Mutating a nanobody against the cobalamin biosynthesis protein CbiX

The target is the cobalamin biosynthesis protein CbiX from unclassified Candidatus Riflebacteria, possibly a single domain of it.

Target sequence: MTTATYSLLVFHGSARETAGNAATSFADKLRSANCQRDFSICFLRGAEPVLDKAIATVIADGHKKLRLIPLFLLPGSHTSEEIPAIVERFRKENPAVEFEVCECLVHSPQFVDFVADQITRD

Starting nanobody, numbered sequentially along the chain: QVQLQESGGGLVQAGGSLRLSCAASGNSLSDYDNGWYRQAPGKEREFVAGIYGGDTNYADSVKGRFTISRDNAKNTVYLQMNSLKPEDTAVYYCAAWLIEEDYDYWGQGTQVTVSS

A model of the two together, with the target as the first chain:
């Protein structure tokens, strides 16, 4: 099996126009800087698509490896309870699909390096 | 604590209109994002509409037919649903949240049934 991982960037979400614009802008920057891996954005609240629908769509498109990247700074009930519960429901319904749920940003060594650079720069 | 209670659901003919209300007790809704979601039997819960301050956001499937609004004096969020279709049949839930906060508040839901 040689299917590539499809990534979902999970924002909290808001009806605020500035929040929606920032999420779209971030995705555009990633496409410009990054890579040949498929990804899209989704939201827990306030904007379309919501996480549940986004997962359903990606599975319906035939993807067998999904990586959820929560764009949350700190862990909380969304990352410890809500997202895992949604993923577990889809695992039960789709046993051939492999799910990975990444940790929050503060657990990323690369994010720590970014913040350390901000603290130490002139 | 915030408690949310939806009302205004019911049975309506296709092409008709309904107005849903979501009354909050406790904290004022004015500082929150507010939204409406719906879930039909056997389907995923989906986003319908959201409001924060003067900003609104709508799912493509309802844009132009549904309007979200808020009355801060009554601490109530509304969903005006026009040109209803059988596909709009679902339980409708209202929600309130603060962006980047850990906990959301949800109502118990109100049934909307659109008959052909």
């Amino acid at each position: 099996m040689t299917t590539a991982t499809y990534s979902l960037l999970v924002f909290h979400g808001s009806a605020r126009e500035t929040a929606g614009n920032a999420a779209t802008s971030f995705a555009d920057k990633l496409r410009s800087a990054n890579c040949q891996r498929d990804f899209s954005i989704c939201f827990l609240r306030g904007a379309e698509p919501v996480l549940d629908k986004a997962i359903a769509t990606v599975i319906a498109d035939g993807h067998k490896k999904l990586r959820l990247i929560p764009l949350f700074l700190l862990p909380g009930s969304h990352t410890s309870e809500e997202i895992p519960a949604i993923v577990e429901r889809f695992r039960k319904e789709n046993p051939a699909v492999e799910f990975e749920v990444c940790e929050c940003l503060v657990h990323s060594p690369q994010f720590v390096d970014f913040v350390a650079d901000q603290i130490t720069r002139d | 604590q915030v408690q949310l209670q939806e009302s205004g659901g019911g049975l309506v003919q296709a092409g008709g209109s309904l107005r849903l209300s979501c009354a909050a007790s406790g904290n004022s809704l004015s500082d929150y994002d507010n939204g409406w979601y719906r879930q039909a039997p056997g389907k995923e819960r989906e986003f319908v509409a959201g409001i924060y301050g003067g900003d609104t956001n709508y799912a493509d499937s309802v844009k132009g037919r549904f309007t979200i609004s808020r009355d801060n004096a009554k601490n109530t969020v509304y969903l005006q649903m026009n040109s209803l279709k059988p596909e709009d049949t679902a339980v409708y839930y209202c929600a309130a949240w603060l962006i980047e906060e850990d906990y959301d508040y949800w109502g118990q839901g109100t049934q909307v049934t659109v008959s052909s």

Nothing here was measured in a lab; the structures and outcomes are all computed predictions.

The first design combined Asp33 to Glu, Gly53 to Asp and Ile99 to Glu, and predicted affinity increased. In CDR1, Glu33 kept the hydrogen bonds to the target's Ser14 and Ala15 backbone. In CDR2, Asp53 formed a salt bridge with target Arg16, where glycine had made no lasting contact. In CDR3, Glu99 settled against target His12, which isoleucine had only grazed. No one mutation could be credited, and all three were carried forward in the incumbent, the best design so far.

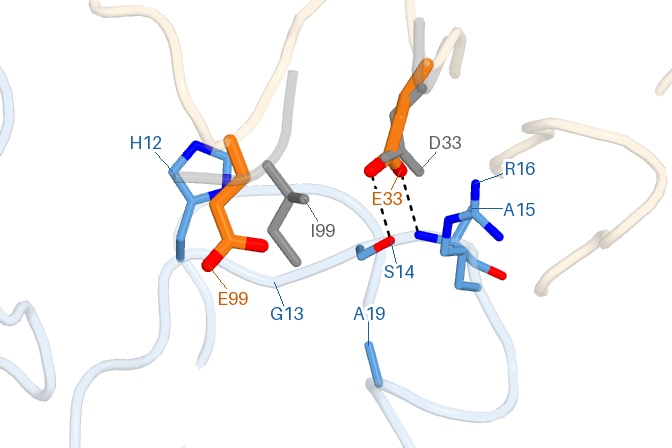
Asp33 to Glu and Ile99 to Glu near target His12, Ser14, Ala15 and Arg16, with old side chains gray, new ones orange and target residues blue. Each close-up shows one of several predicted models, with close polar atoms joined by dashes; the text counts only contacts that most of the models share.

Asp53 to Pro left predicted affinity about the same. Proline gave up the salt bridge to target Arg16 and put nothing in its place, suggesting that this charge pair was dispensable at that stage. The incumbent kept Asp53.

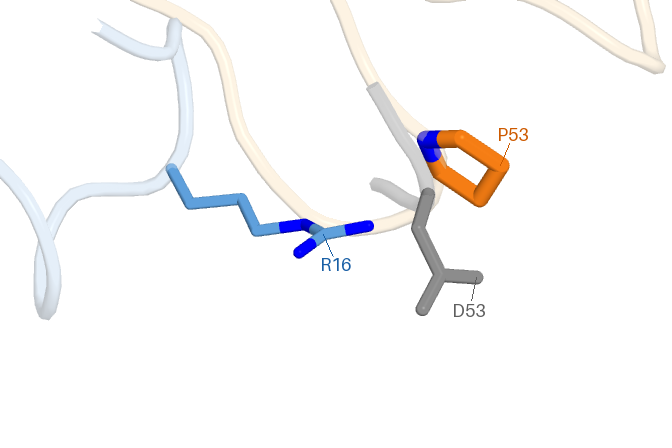
Asp53 to Pro, shown with target Arg16.

With Tyr52 to Thr in CDR2, predicted affinity increased. Tyrosine had simply rested against target Arg16, whereas threonine both touched it and hydrogen bonded to it. The binder's Asp55 also gained contact with target Glu17. A small hydroxyl side chain probably fitted this spot better than a ring, and the design became the incumbent.

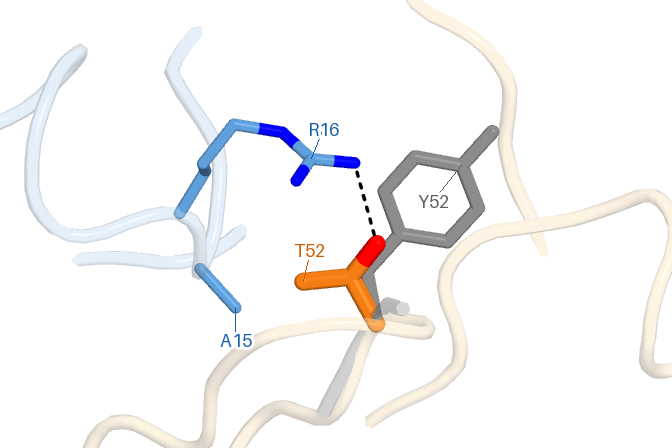
Tyr52 to Thr beside target Ala15 and Arg16.

Gly54 to Ser together with Trp97 to Ser increased predicted affinity. Ser54 gained a hydrogen bond to target Arg16 as Thr52 lost its own. In CDR3, tryptophan had lain against target His12, Arg45 and Gly46, while serine only brushed the first two. Either the new bond or the removal of bulk may have helped, and both mutations joined the incumbent.

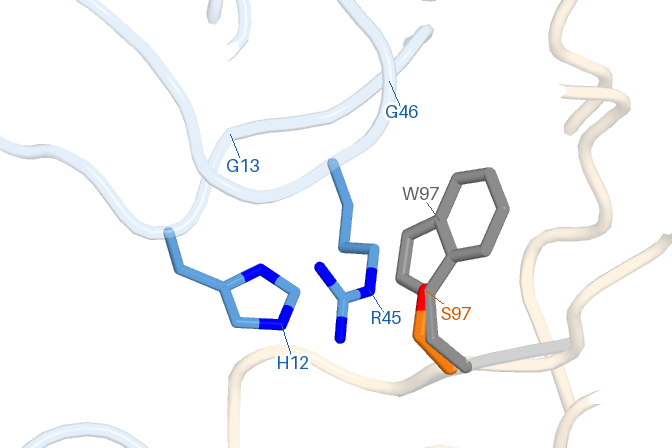
Trp97 to Ser with target His12, Gly13, Arg45 and Gly46.

Asp55 to Val with Tyr103 to Phe produced a large decrease in predicted affinity. Asp55 had contacted target Arg16 and hydrogen bonded to the Glu17 backbone, despite the nearby like charge. Valine could not make that bond, and the binder's Ser54 lost its bond too. Residue 103 only skimmed target Ser77 in either form, making position 55 the likelier cause.

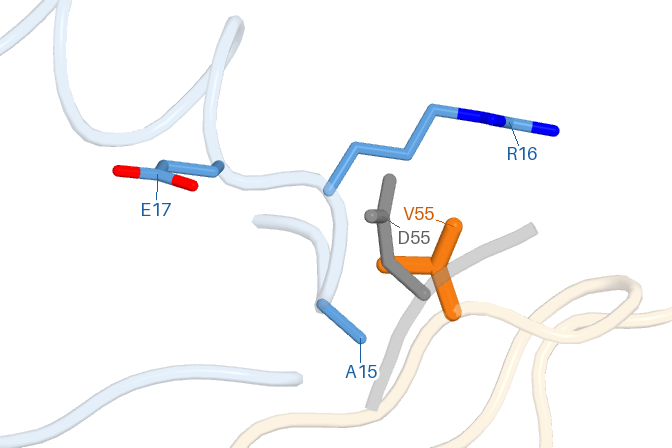
Asp55 to Val near target Ala15, Arg16 and Glu17.

After Asp104 to Ser in CDR3, predicted affinity decreased. Aspartate had packed against target Arg45 and formed a salt bridge with it, while serine offered only a hydrogen bond. The charge pairing was apparently worth more than relief from the like charge of nearby target Glu82.

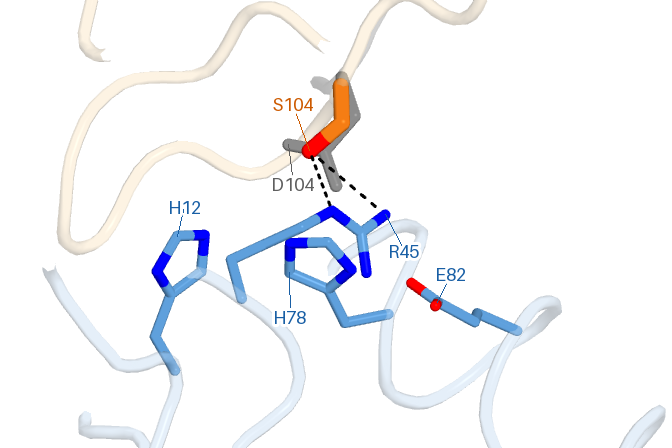
Asp104 to Ser with target His12, Arg45, His78 and Glu82.

Asp53 to Val and Ser97 to Gln decreased predicted affinity. Gln97 reached target Arg45, but the binder's positions 53 and 54 both lost their links to target Arg16, and its Glu99 left target His12 to pair with that arginine. Since proline at 53 had been tolerated, the missing Asp53 salt bridge seemed an incomplete explanation.

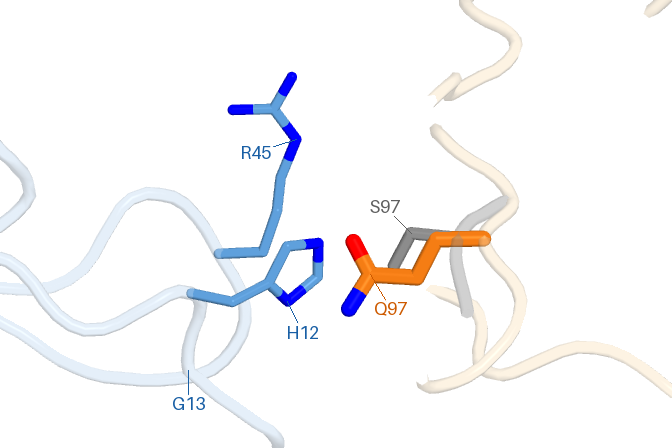
Ser97 to Gln near target His12, Gly13 and Arg45.

Pairing Ser97 to Asp with Asp104 to Gly left predicted affinity essentially unchanged. Glycine gave up the salt bridge to target Arg45, but Asp97 formed one instead and added hydrogen bonds to target His12 and His78. This suggested that the arginine could take its acidic partner from either position. The incumbent stayed as it was.

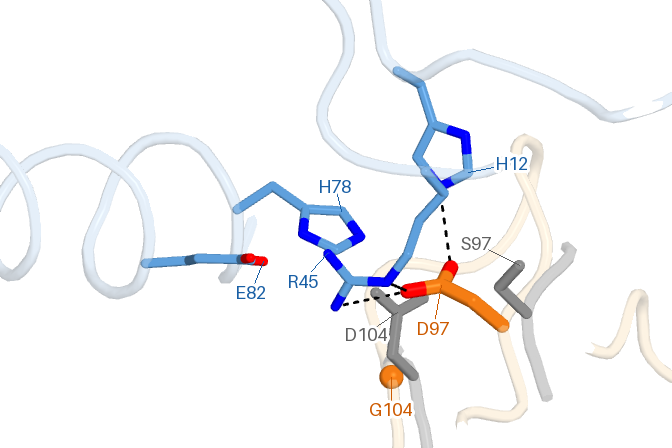
Ser97 to Asp and Asp104 to Gly with target His12, Arg45, His78 and Glu82.

For Leu98 to Ile plus Asp104 to Leu, predicted affinity decreased sharply. The binder could not be placed reliably, so its new contacts were unknown. Leu98 had hardly touched target His12, whereas Asp104 had paired with target Arg45. Losing that acid without a replacement plausibly contributed.

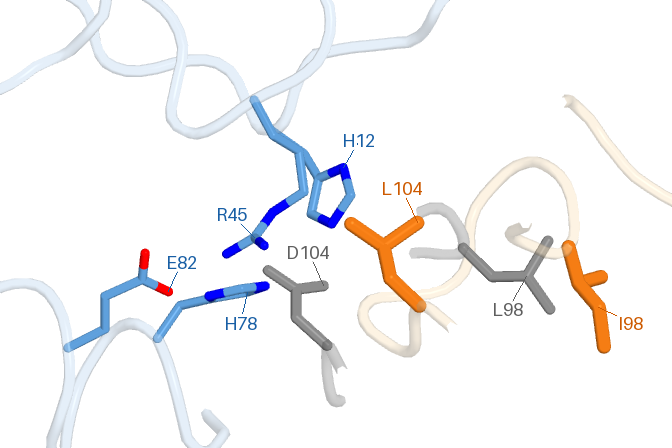
Asp104 to Leu and Leu98 to Ile with target His12, Arg45, His78 and Glu82.

Thr56 to Ala in CDR2 made no real difference to predicted affinity. Both residues only grazed target Ala15, so the threonine hydroxyl seemed to add little. The mutation was not kept.

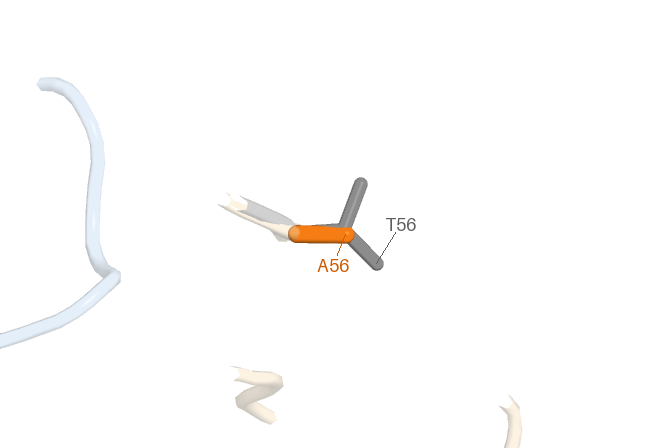
Thr56 to Ala, with no target residue close enough to draw.

A design with Ser54 to Val, Ser97 to Ala and Leu98 to Trp showed decreased predicted affinity. Valine had no hydroxyl for the bond to target Arg16, alanine stayed as marginal as serine, and tryptophan found no stable contact. The binder's Glu99 also left target His12. The lost hydrogen bond was a reasonable suspect, though it was not tested alone.

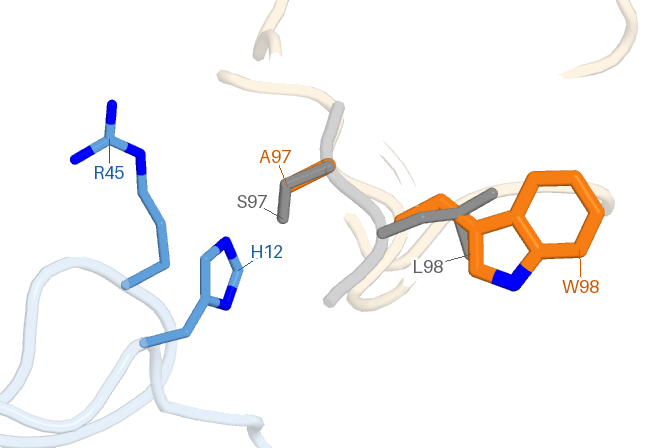
Ser97 to Ala and Leu98 to Trp near target His12 and Arg45.

Glu33 to Arg and Asp102 to Met brought a steep decrease in predicted affinity, with no dependable binding position. Glu33 had hydrogen bonded to target Ser14 and Ala15, and Asp102 in CDR3 to target Ser77 and the His78 backbone. Neither a long cation nor a nonpolar chain was likely to reproduce those bonds, and either could have been responsible.

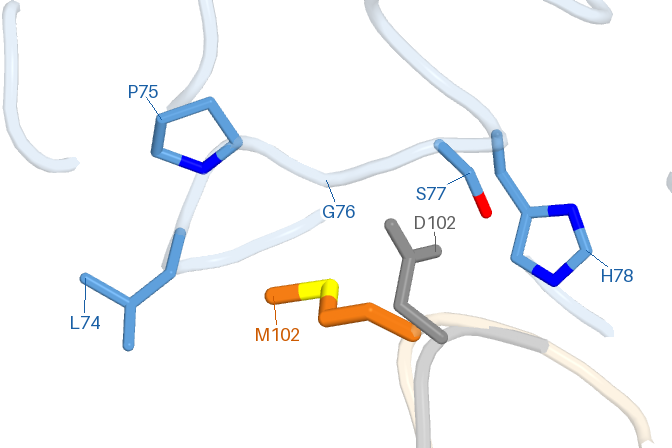
Asp102 to Met beside target Gly76, Ser77 and His78.

With Ile51 to Gly, Ser54 to Ala and Thr56 to Glu, predicted affinity decreased greatly. Positions 51 and 56 remained at the fringe of target Ala15. Ala54 lost the hydrogen bond to target Arg16, and the binder's Asp53 salt bridge and Thr52 contact with Ala15 went too. Removing the isoleucine side chain may have loosened CDR2 as a whole.

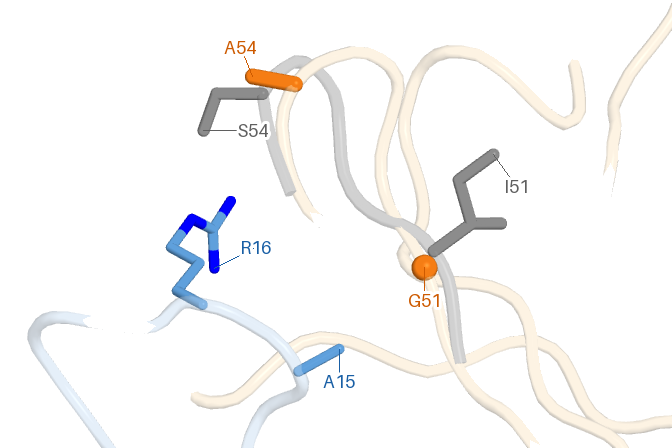
Ile51 to Gly and Ser54 to Ala near target Ala15 and Arg16.

Asn57 to Trp, Ala59 to Ile and Asp104 to Val together caused a large decrease in predicted affinity. No trustworthy complex emerged. In CDR2, Asn57 had touched target Ala15 and hydrogen bonded to the Gly46 backbone, while Ala59 had just brushed target Glu48. Added bulk may have crowded these loops, and target Arg45 was again denied its acidic partner.

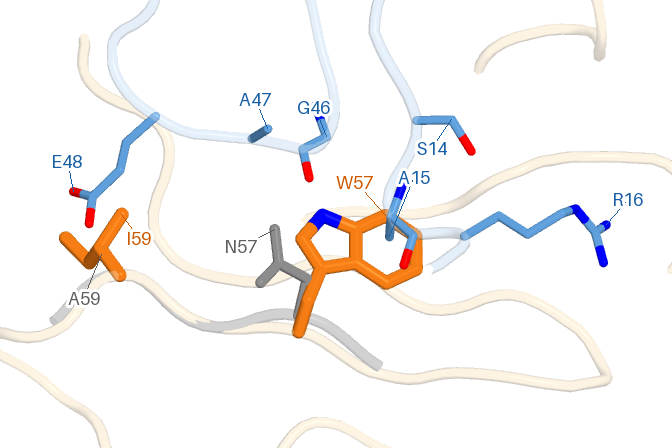
Asn57 to Trp and Ala59 to Ile, laid onto the earlier design's pose, with target Ala15, Gly46, Ala47 and Glu48.

Asp102 to Gln decreased predicted affinity. Glutamine reached target Phe72 and His78 and hydrogen bonded to the Leu74 backbone, but lost aspartate's bonds to the Ser77 and His78 backbone. A short carboxylate probably matched the backbone amides at this helix start better than a longer, neutral side chain.

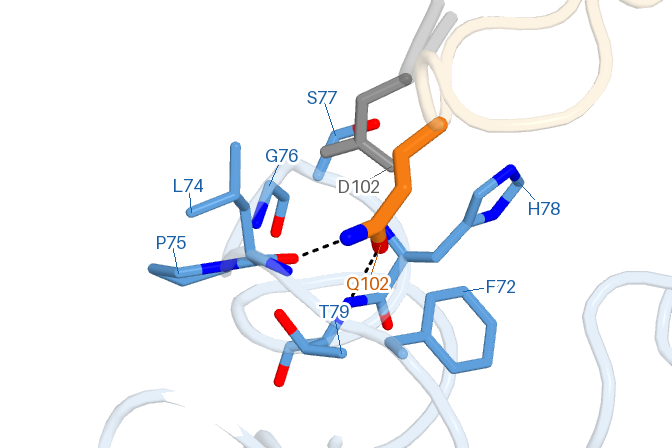
Asp102 to Gln with target Phe72, Leu74, Gly76, Ser77 and His78.

Combining Thr52 to Asp with Ser97 to Trp decreased predicted affinity by a wide margin. Trp97 regained its contacts with target His12, Arg45 and Gly46. Asp52 formed a salt bridge to target Arg16 but lost threonine's contact with Ala15, and the binder's Asp53 and Ser54 both let go of the arginine. A third acid in this short CDR2 stretch may have competed with its neighbors.

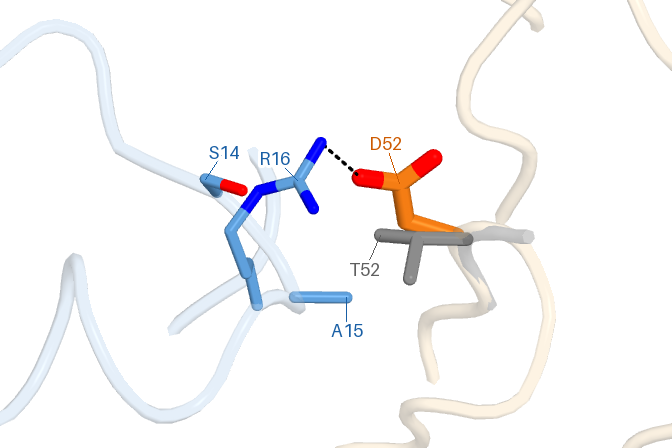
Thr52 to Asp beside target Ser14, Ala15 and Arg16.

Thr52 to Tyr with Ser97 to Trp, restoring two starting residues, decreased predicted affinity. Tryptophan again covered target His12, Arg45 and Gly46, but tyrosine touched Arg16 without Ala15, and the binder's Ser54 lost its hydrogen bond. The drop was smaller than with Asp52 alongside the same tryptophan, suggesting that position 52 tolerated the ring better than the acid.

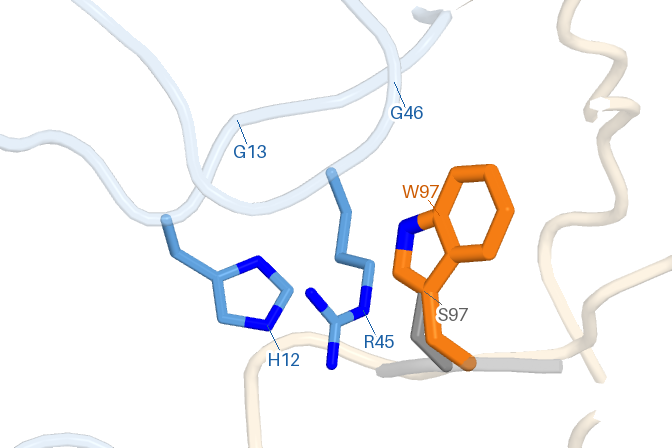
Ser97 to Trp with target His12, Gly13, Arg45 and Gly46.

Glu33 to Gly and Asp55 to Arg led to a heavy decrease in predicted affinity, and the docking arrangement became uncertain. Glycine removed the side chain that had bonded to target Ser14 and Ala15, while arginine put a positive charge where aspartate had lain against target Arg16. Both plausibly hurt.

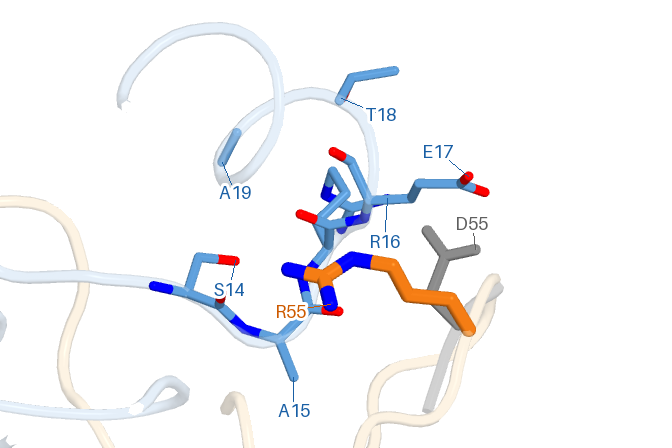
Asp55 to Arg, laid onto the earlier design's pose, near target Ala15, Arg16 and Glu17.

The best design overall was the fourth, carrying Asp33 to Glu, Tyr52 to Thr, Gly53 to Asp, Gly54 to Ser, Trp97 to Ser and Ile99 to Glu. Its predicted affinity was far above that of the start, and its interface was modelled with confidence.

Final sequence: QVQLQESGGGLVQAGGSLRLSCAASGNSLSDYENGWYRQAPGKEREFVAGITDSDTNYADSVKGRFTISRDNAKNTVYLQMNSLKPEDTAVYYCAASLEEEDYDYWGQGTQVTVSS

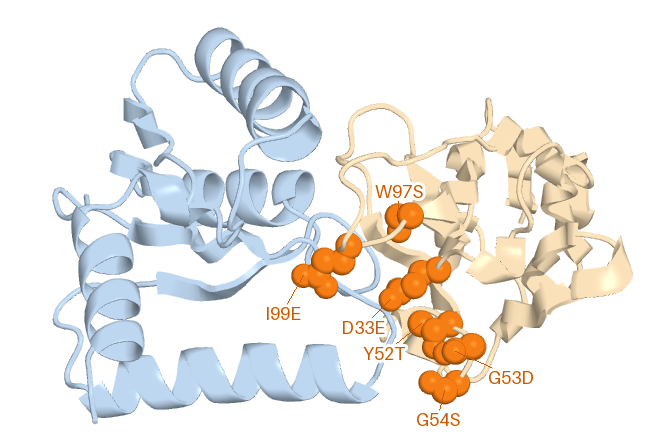
The whole final complex, with the target pale blue, the binder pale orange and side chains that differ from the start as orange spheres.

The predictions favor a binder that meets this target's loops with acidic and small polar side chains. Along target Ser14 to Glu17, that means an acid at binder position 33, threonine at 52, serine at 54 and aspartate at 55, with the Asp53 salt bridge apparently optional. Target Arg45 appears to want an acidic partner, from 104 or alternatively 97, and target Ser77 and His78 suit aspartate at 102. The binder's Asn57 and framework Tyr37 bond to the target's Gly46 backbone. Its framework Phe47 covers target Gly46 to Glu48, and its Glu44 and Glu46 pair with target Arg89 and Lys53, although these framework residues were never varied.

The predictions argue against an extra acid or a ring at 52 and against leaving target Arg45 without an acid. Less certainly, since these mutations came in combinations, they disfavor nonpolar residues at 54 and 55, arginine at 33 or 55, and bulk at 57 or 97.